# Side-chain swaps in a nanobody against a tail assembly chaperone

The target was a tail assembly chaperone from Caudoviricetes.

Target sequence: MTVKETLTTAKELLQTSGWAKGDLIKDDGCLCALGAVGLATGHEAAIRGDDYDIFDEDPKASAAVKALVDQIPEKTLKKLWLDTSNPDYSFIHEFNDAPDTSEEDVLALFDKAIQAQGE

Starting nanobody, numbered sequentially along the chain: EVQLVESGGGLVQPGGSLTLSCAASGFSISTYNMAWYRQAPGKKRELVAGVYVTGKAFYMDSVKGRFTISRDNAKNSVYLQMNSLRAEDTAVYYCAAKNRRDRGKIYWGQGTLVTVSS

In silico complex, binder last:
Amino acid sequence: MTVKETLTTAKELLQTSGWAKGDLIKDDGCLCALGAVGLATGHEAAIRGDDYDIFDEDPKASAAVKALVDQIPEKTLKKLWLDTSNPDYSFIHEFNDAPDTSEEDVLALFDKAIQAQGE
Amino acid sequence: EVQLVESGGGLVQPGGSLTLSCAASGFSISTYNMAWYRQAPGKKRELVAGVYVTGKAFYMDSVKGRFTISRDNAKNSVYLQMNSLRAEDTAVYYCAAKNRRDRGKIYWGQGTLVTVSS
């Protein structure tokens, strides 16, 4: 799967399963942004087990995470006190969980990342 | 058991200076981003300044040029030097610690009161 296909699948999973804060996946099946990437890349067992290592170790998951991180506005990163010199998957769950972040904001992040993949 | 204990608050005249200290125990701050928040009466707690694990600092616009945050990992402590204080800086100041990979966990101190008044 390309990065674009991974992001598209993850967005569809979010819309179908429901969006959540606080966990990769809730007991009712609702997903955060990272959880959706985890499912889209075939890591259901890892995300149910609260295993974040796949976002560093699997090149497909890591590339999708990077594409999403690149789209978070700088002012948002500053407000969340995230160090832009050392980005990683934690940027995504901090964005997802921020009090002001809505489901629409998360879906828009996916859209921006998908669009950034081009053609 | 994680503890953050702030000190150095007090009453100061406008234009004055104070240094706040935050002593951490039960963990090493070396792997934590550290920050100061403040809460004025009737307002939400707001971020004031932070210092990353790397030692790089950042400031909210309202305090830029007046406040300086620093960390001393050897003493397991964080400081906020507050200069050119204004009445609107009156608040309870809280130290906060977060390892960003520990999702949803922010450790808070009990707060220290700063009053800027004539």

All structures and outcomes described here were computed predictions, not experimental measurements.

## The CDR contacts around target W81 and D97

Relative to the starting design, which served as the reference, Y52K made the predicted interaction with the target weaker. Binder Y52, in CDR2, had rested against target W81, L82 and D83, and the variant could not be placed reliably. Lysine might have paired with D83, but probably made a poor substitute for a flat ring beside W81 and L82.

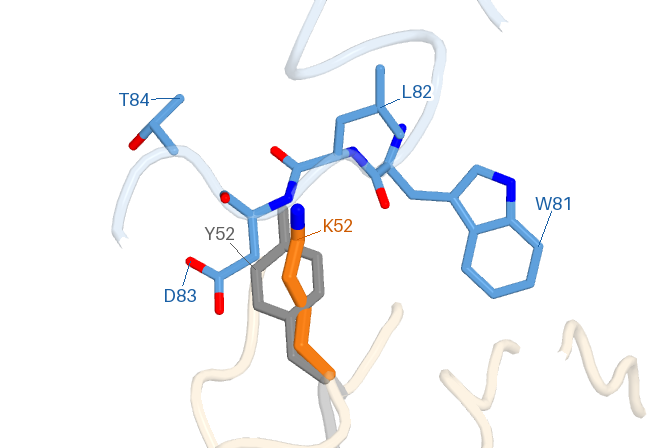
Y52K laid onto the earlier design's pose near target W81, L82, D83 and T84, with the old side chain gray, the new one orange and target residues blue. Here and below, any dashes link polar atoms that lie close in one sampled model; only those that persist from model to model count as bonds in the text.

Predicted binding after Y52F+A96I+A97D was greatly reduced, and no dependable pose emerged. At the base of the binder's CDR3, A96 had only grazed target W81, and A97 had made no lasting contact. Added bulk or charge there may have disturbed the loop, although this variant did not separate the three swaps.

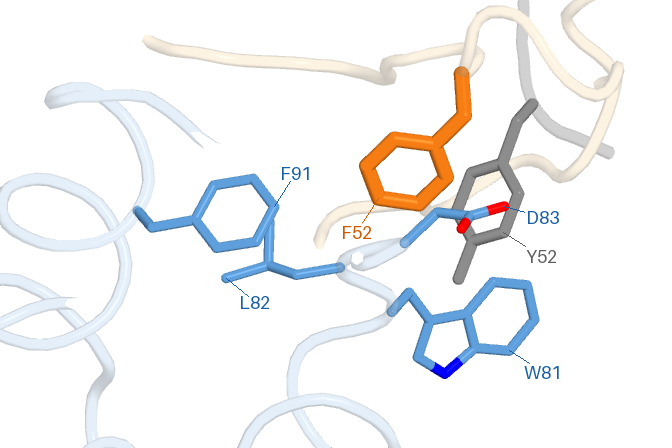
Y52F with target W81, L82, D83 and F91.

With N33S+F58T+R103Y in place, modelled binding fell and the pose became uncertain. Binder N33 in CDR1 and F58 in CDR2 had both touched target W81. In CDR3, R103 had lain against target G22, D23, C32 and H93, hydrogen-bonded to the target's own Y52 and formed a salt bridge with target D97. Disruption of either patch could have been responsible.

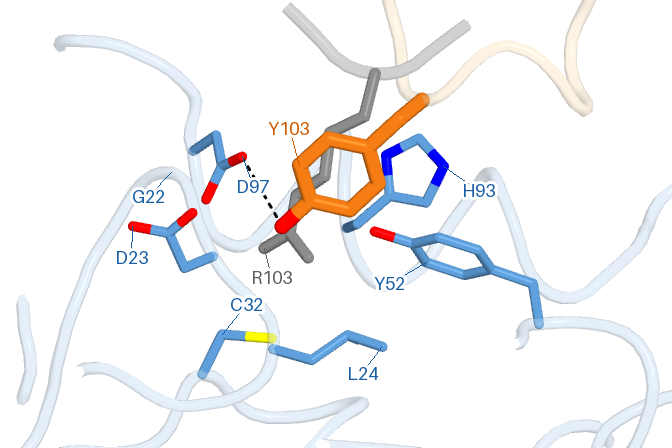
R103Y with target G22, D23, L24, C32, Y52, H93 and D97.

The binder with R103T alone underperformed the reference in the prediction and had no well-defined placement. Threonine is short and neutral, so it could not reproduce the salt bridge to target D97. This part of the target appeared to need the reach and charge of arginine.

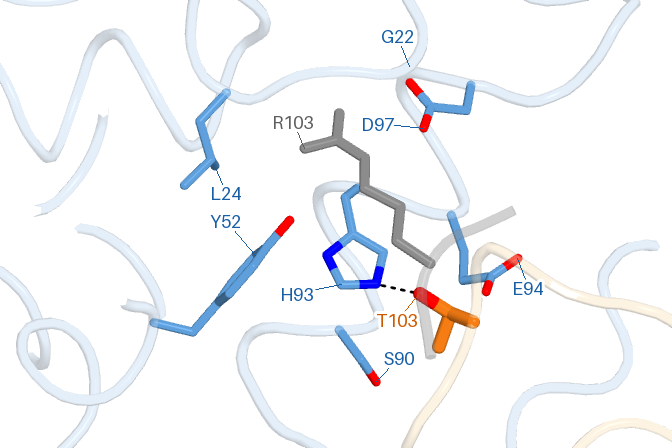
R103T among target residues including G22, Y52, H93 and D97.

The Y52H variant was predicted to bind the target more loosely. Its position was too uncertain for new contacts to be assigned. Histidine retains a ring, but a smaller and more polar one, which may have covered target W81 and L82 less well than tyrosine in this setting.

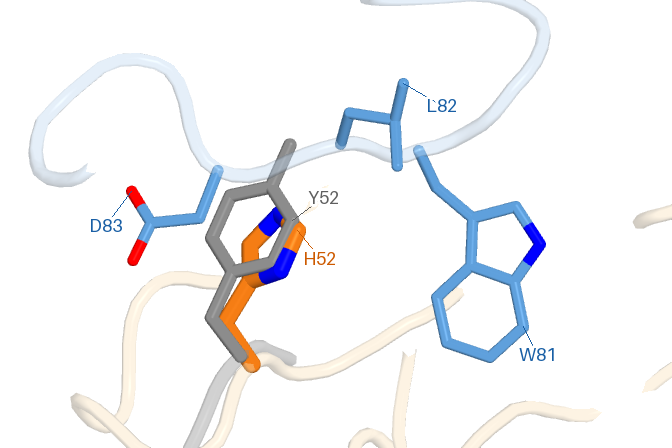
Y52H with target W81, L82 and D83.

When introduced into the binder, F58Y impaired predicted binding. The original phenylalanine had leaned on target W81, and the swap added only a hydroxyl group. That group may have been crowded or buried without a partner, but there was no trustworthy pose in which to check.

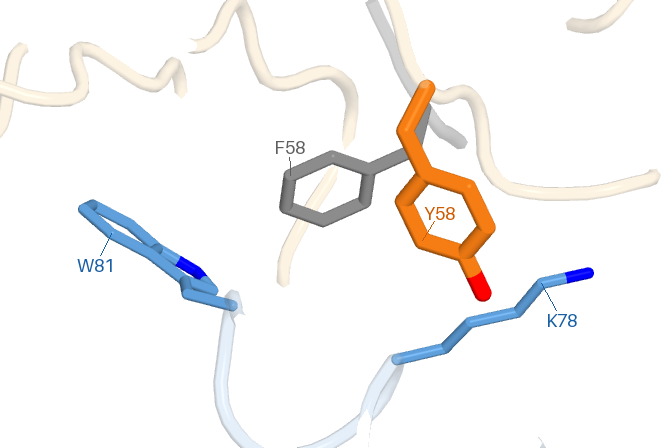
F58Y with target K78 and W81.

## CDR3 and the surface from target W81 to E94

Relative to the reference, still the starting design, R100L made the computed interaction neither stronger nor weaker, and was not kept. In CDR3, R100 had formed a salt bridge with target D88, hydrogen-bonded to S90 and the N86 backbone, and touched F91. Leucine instead lay against target L82 and E94, and this new packing may have offset the lost polar bonds.

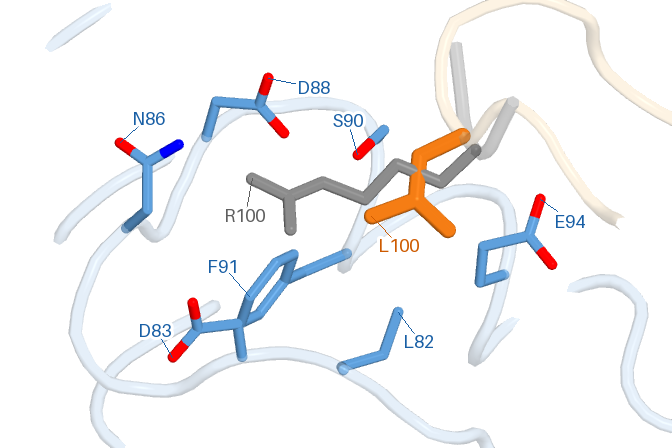
R100L with target L82, D83, N86, D88, S90, F91 and E94.

Modelled binding after K98Y was reduced. This CDR3 lysine had both flanked target W81 and paired with the carboxylate of target E94, whereas the variant gave no reliable complex. Lysine seemed suited to the double role, having a slender hydrocarbon stem and a charged tip that tyrosine lacks.

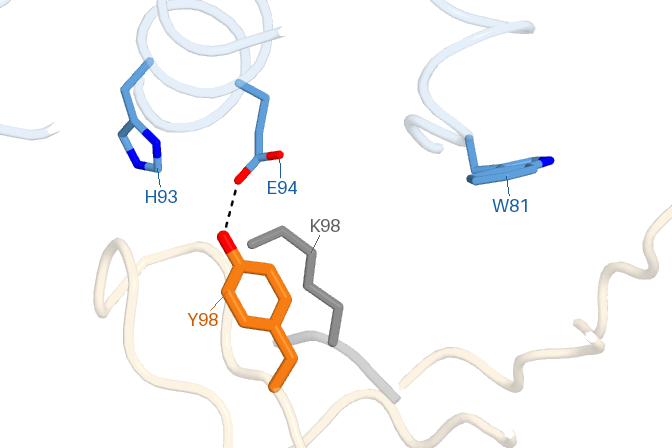
K98Y with target W81, H93 and E94.

With Y52F alone in place, predicted binding stayed level, and the reference was unchanged. Phenylalanine preserved the contacts with target W81, L82 and D83, suggesting that the ring mattered more than the hydroxyl. The result also pointed to A96I, A97D or both as the likely source of the earlier large loss.

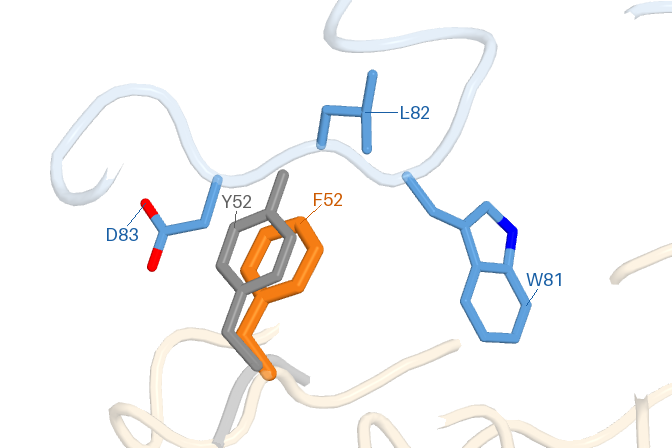
Y52F with target W81, L82 and D83.

## CDR1 and its neighbors along the target's W81 loop

The binder with N33A was predicted to outbind the reference and replaced it. Alanine kept this CDR1 position in contact with target W81, while binder A96 gained packing against W81 and binder R100 against target L82. Removing the polar amide probably let the tryptophan settle more closely into the binder.

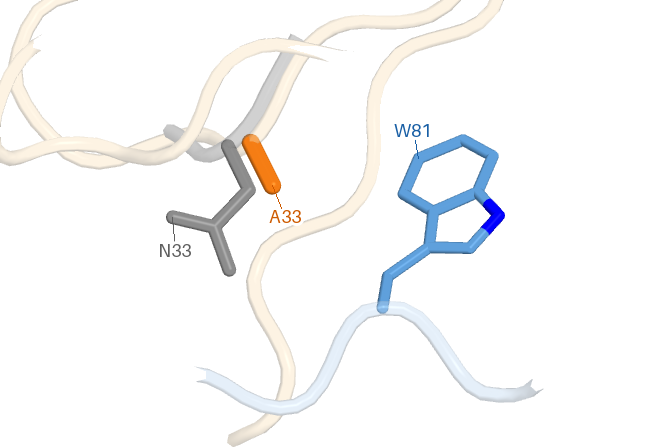
N33A with target W81.

On the N33A background, the R100H variant was expected to bind much like the reference, and was not adopted. Histidine gave up the arginine's links to target N86, D88, S90 and F91 and kept only L82, while binder R101 gained packing against target D88. As with leucine, the arginine's polar network appeared dispensable.

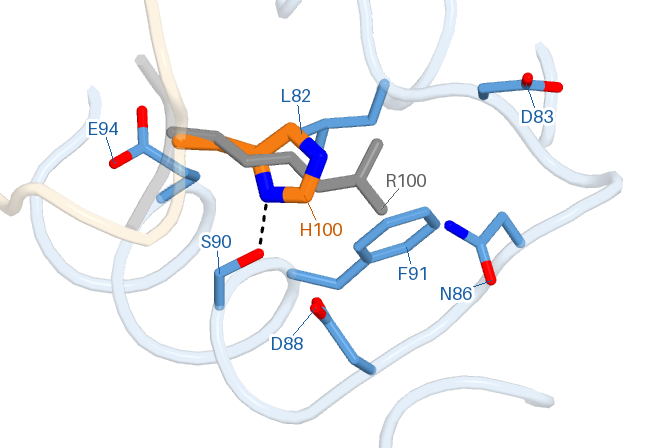
R100H with target L82, D83, N86, D88, S90, F91 and E94.

When introduced into the N33A binder, Y52H impaired modelled binding. This time the complex could be interpreted, and histidine touched target W81, L82 and D83 just as tyrosine had. The contacts therefore did not explain the loss, although a smaller, more polar ring remained a plausible cause.

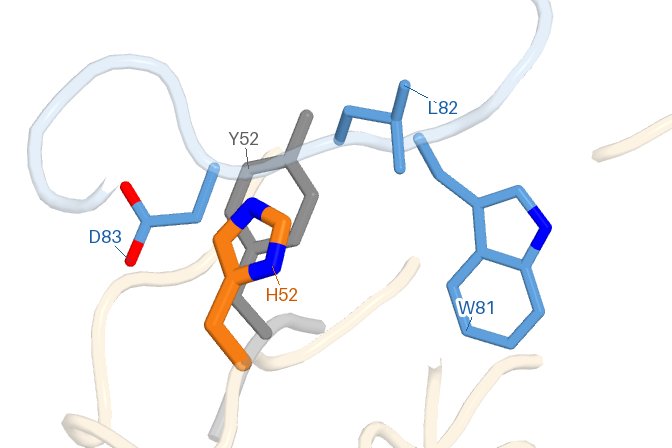
Y52H beside target W81, L82 and D83.

Relative to the reference, M34I made the predicted interaction stronger, and N33A+M34I became the new reference. This CDR1 residue only brushed target W81 before and after the swap. The gains lay elsewhere: binder L47 met target K79, binder F58 met target K78, and the backbone of binder Y59 hydrogen-bonded to K78. Position 34 usually points into a nanobody's core, so the branched isoleucine may have acted indirectly by adjusting the binding face.

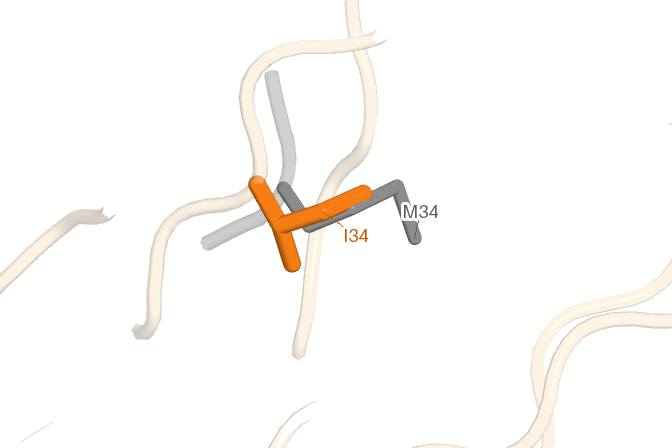
M34I, with no target residue close enough to be drawn.

## CDR2 and CDR3 along target L80 to D83

Computed binding after R100H on the N33A+M34I background was about unchanged, so arginine stayed. Histidine left the patch around target D88, hydrogen-bonded to the backbone of target W81 and lay against W81, L82 and E94. Binder I106 also reached W81, but binder K98 lost a hydrogen bond to the backbone of target L80. The gains and losses apparently cancelled.

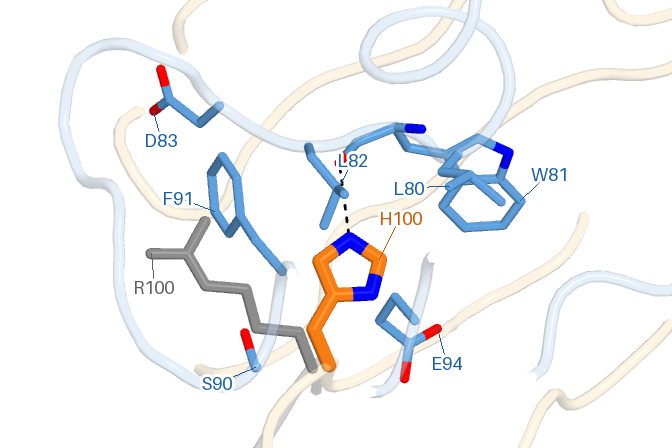
R100H with target L80, W81, L82, D83, S90, F91 and E94.

With Y52H in place on the same reference, predicted binding fell. Histidine again retained the contacts with target W81, L82 and D83. Binder R100 gained packing against target E94, while binder K98 lost its bond to the target L80 backbone. That bond had also disappeared in the preceding variant without a net penalty, so it was at most a partial explanation.

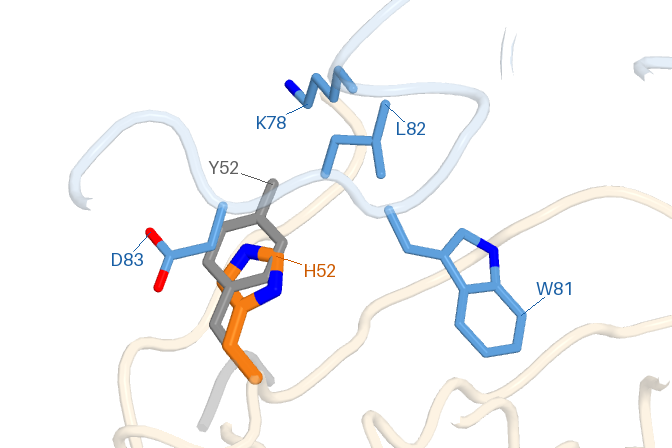
Y52H with target K78, W81, L82 and D83.

The binder with Y52M underperformed the reference by a wide predicted margin. Methionine touched target W81 and D83 but no longer L82. Binder L47 and F58 parted from target K79 and K78, respectively, and binder K98 lost its bond to target L80. A flexible chain seemed unable to support this stretch of the target as an aromatic ring had.

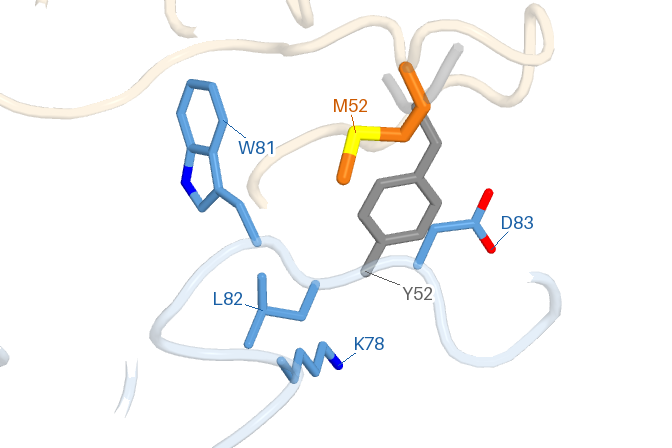
Y52M with target K78, W81, L82 and D83.

The Y52H+R100H+G104S variant was predicted to bind the target more tightly and became the reference. Binder H52 kept the tyrosine's contacts and added a hydrogen bond to the backbone of target W81. Binder H100 exchanged the patch around target D88 for packing against W81, L82 and E94, a hydrogen bond to the target L80 backbone, and another from its own backbone to target H93. Binder I106 gained contact with W81, and binder K98 lost its bond to L80.

Separately, Y52H had been unfavorable and R100H neutral, so the benefit appeared to depend on the combination. Neither glycine nor serine at CDR3 position 104 made a persistent target contact. Serine may have restrained the loop, but G104S was never tested alone.

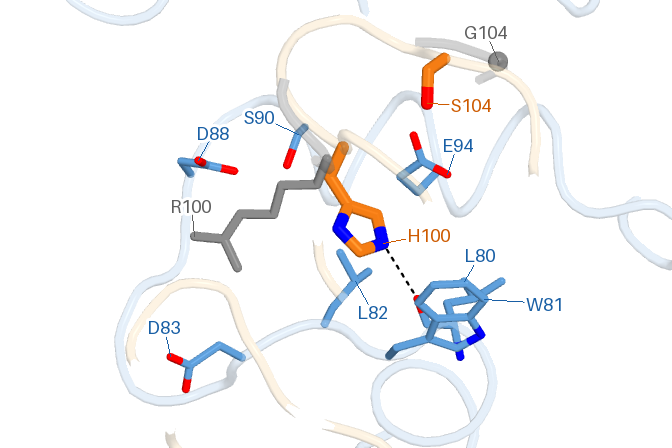
R100H and G104S with target L80, W81, L82, D83, D88, S90 and E94.

When introduced into this reference, the reversion H100R severely impaired predicted binding. Histidine had linked target L80, W81 and L82 with H93 and E94, and with arginine no reliable pose remained. The two residues had been interchangeable earlier, so histidine at position 100 appeared to become important once binder H52 and S104 were present.

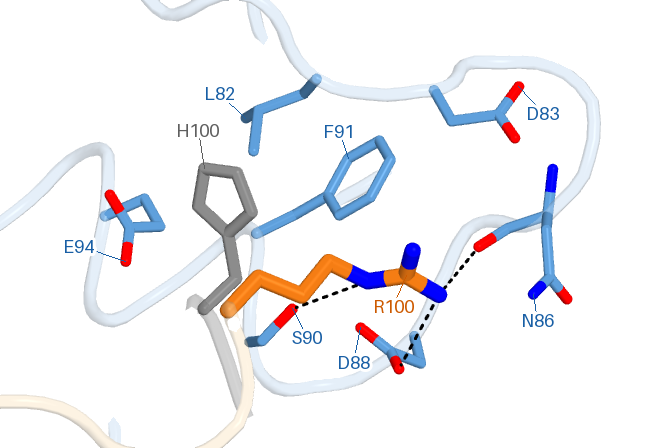
H100R with target L82, D83, N86, D88, S90, F91 and E94.

Relative to the same reference, I34M+K56G+H100R made the modelled interaction much weaker and left the binder's placement unresolved. The swaps undid the earlier change at position 34, removed a salt bridge between CDR2 K56 and target D83, and replaced the histidine beside target W81. Because H100R alone had caused a large loss, the effects of the other two could not be judged.

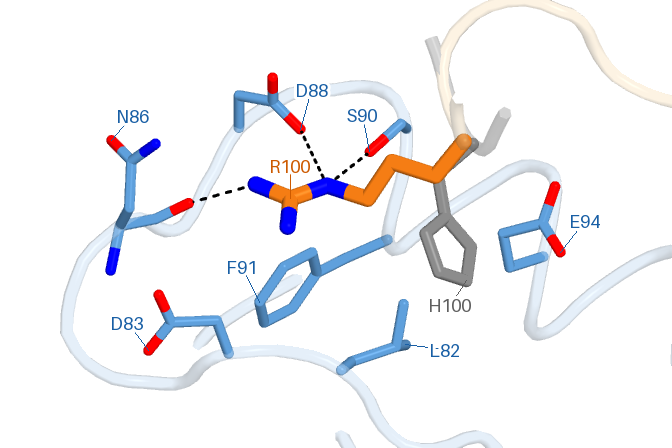
H100R among target residues including L82, N86, D88, S90 and E94.

## The final interface

The best design carried N33A+M34I+Y52H+R100H+G104S. It was predicted to bind far better than the starting nanobody, and its interface was modelled with confidence.

Final sequence: EVQLVESGGGLVQPGGSLTLSCAASGFSISTYAIAWYRQAPGKKRELVAGVHVTGKAFYMDSVKGRFTISRDNAKNSVYLQMNSLRAEDTAVYYCAAKNHRDRSKIYWGQGTLVTVSS

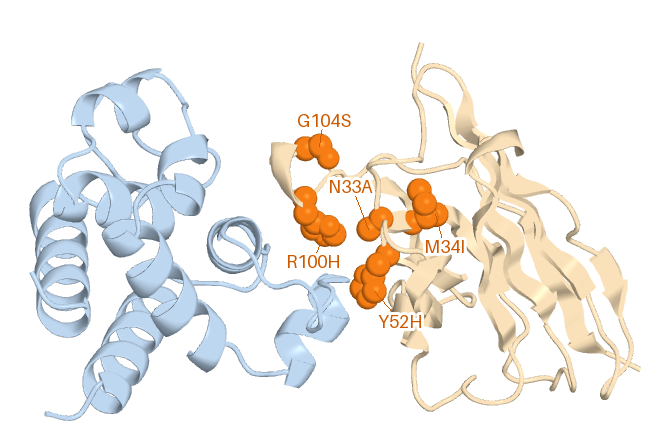
The whole final complex, with the target pale blue, the binder pale orange and the side chains that differ from the start as orange spheres.

The predictions favored a binder that enclosed target W81. In the final model, this tryptophan was surrounded by the binder's small A33, A35 and A96, the rings of Y37, H52, F58 and H100, and the aliphatic parts of L47, K98 and I106, with Y37 also supplying a hydrogen bond. Alanine was preferred to asparagine at binder position 33, isoleucine to methionine at 34, and phenylalanine to tyrosine at 58. Position 52 called for a ring: tyrosine or phenylalanine served alongside R100, whereas histidine was favored only together with H100 and S104.

Around this center, the models paired positive binder side chains with acidic target residues: K98 with E94, R103 with D97, R101 with D56 and D88, and K56 with D83. Single swaps supported the roles of K98 and R103, while the others rested on modelled contacts alone. Binder L47, F58, Y59 and M60 extended the interface to target K78 and K79.

The predictions argued against flexible chains at binder position 52, against neutral replacements for K98 or R103 and, less certainly, against bulk or charge at 96 and 97. They also favored keeping H52, H100 and S104 as a set, and in particular avoiding arginine at position 100 once histidine occupied 52.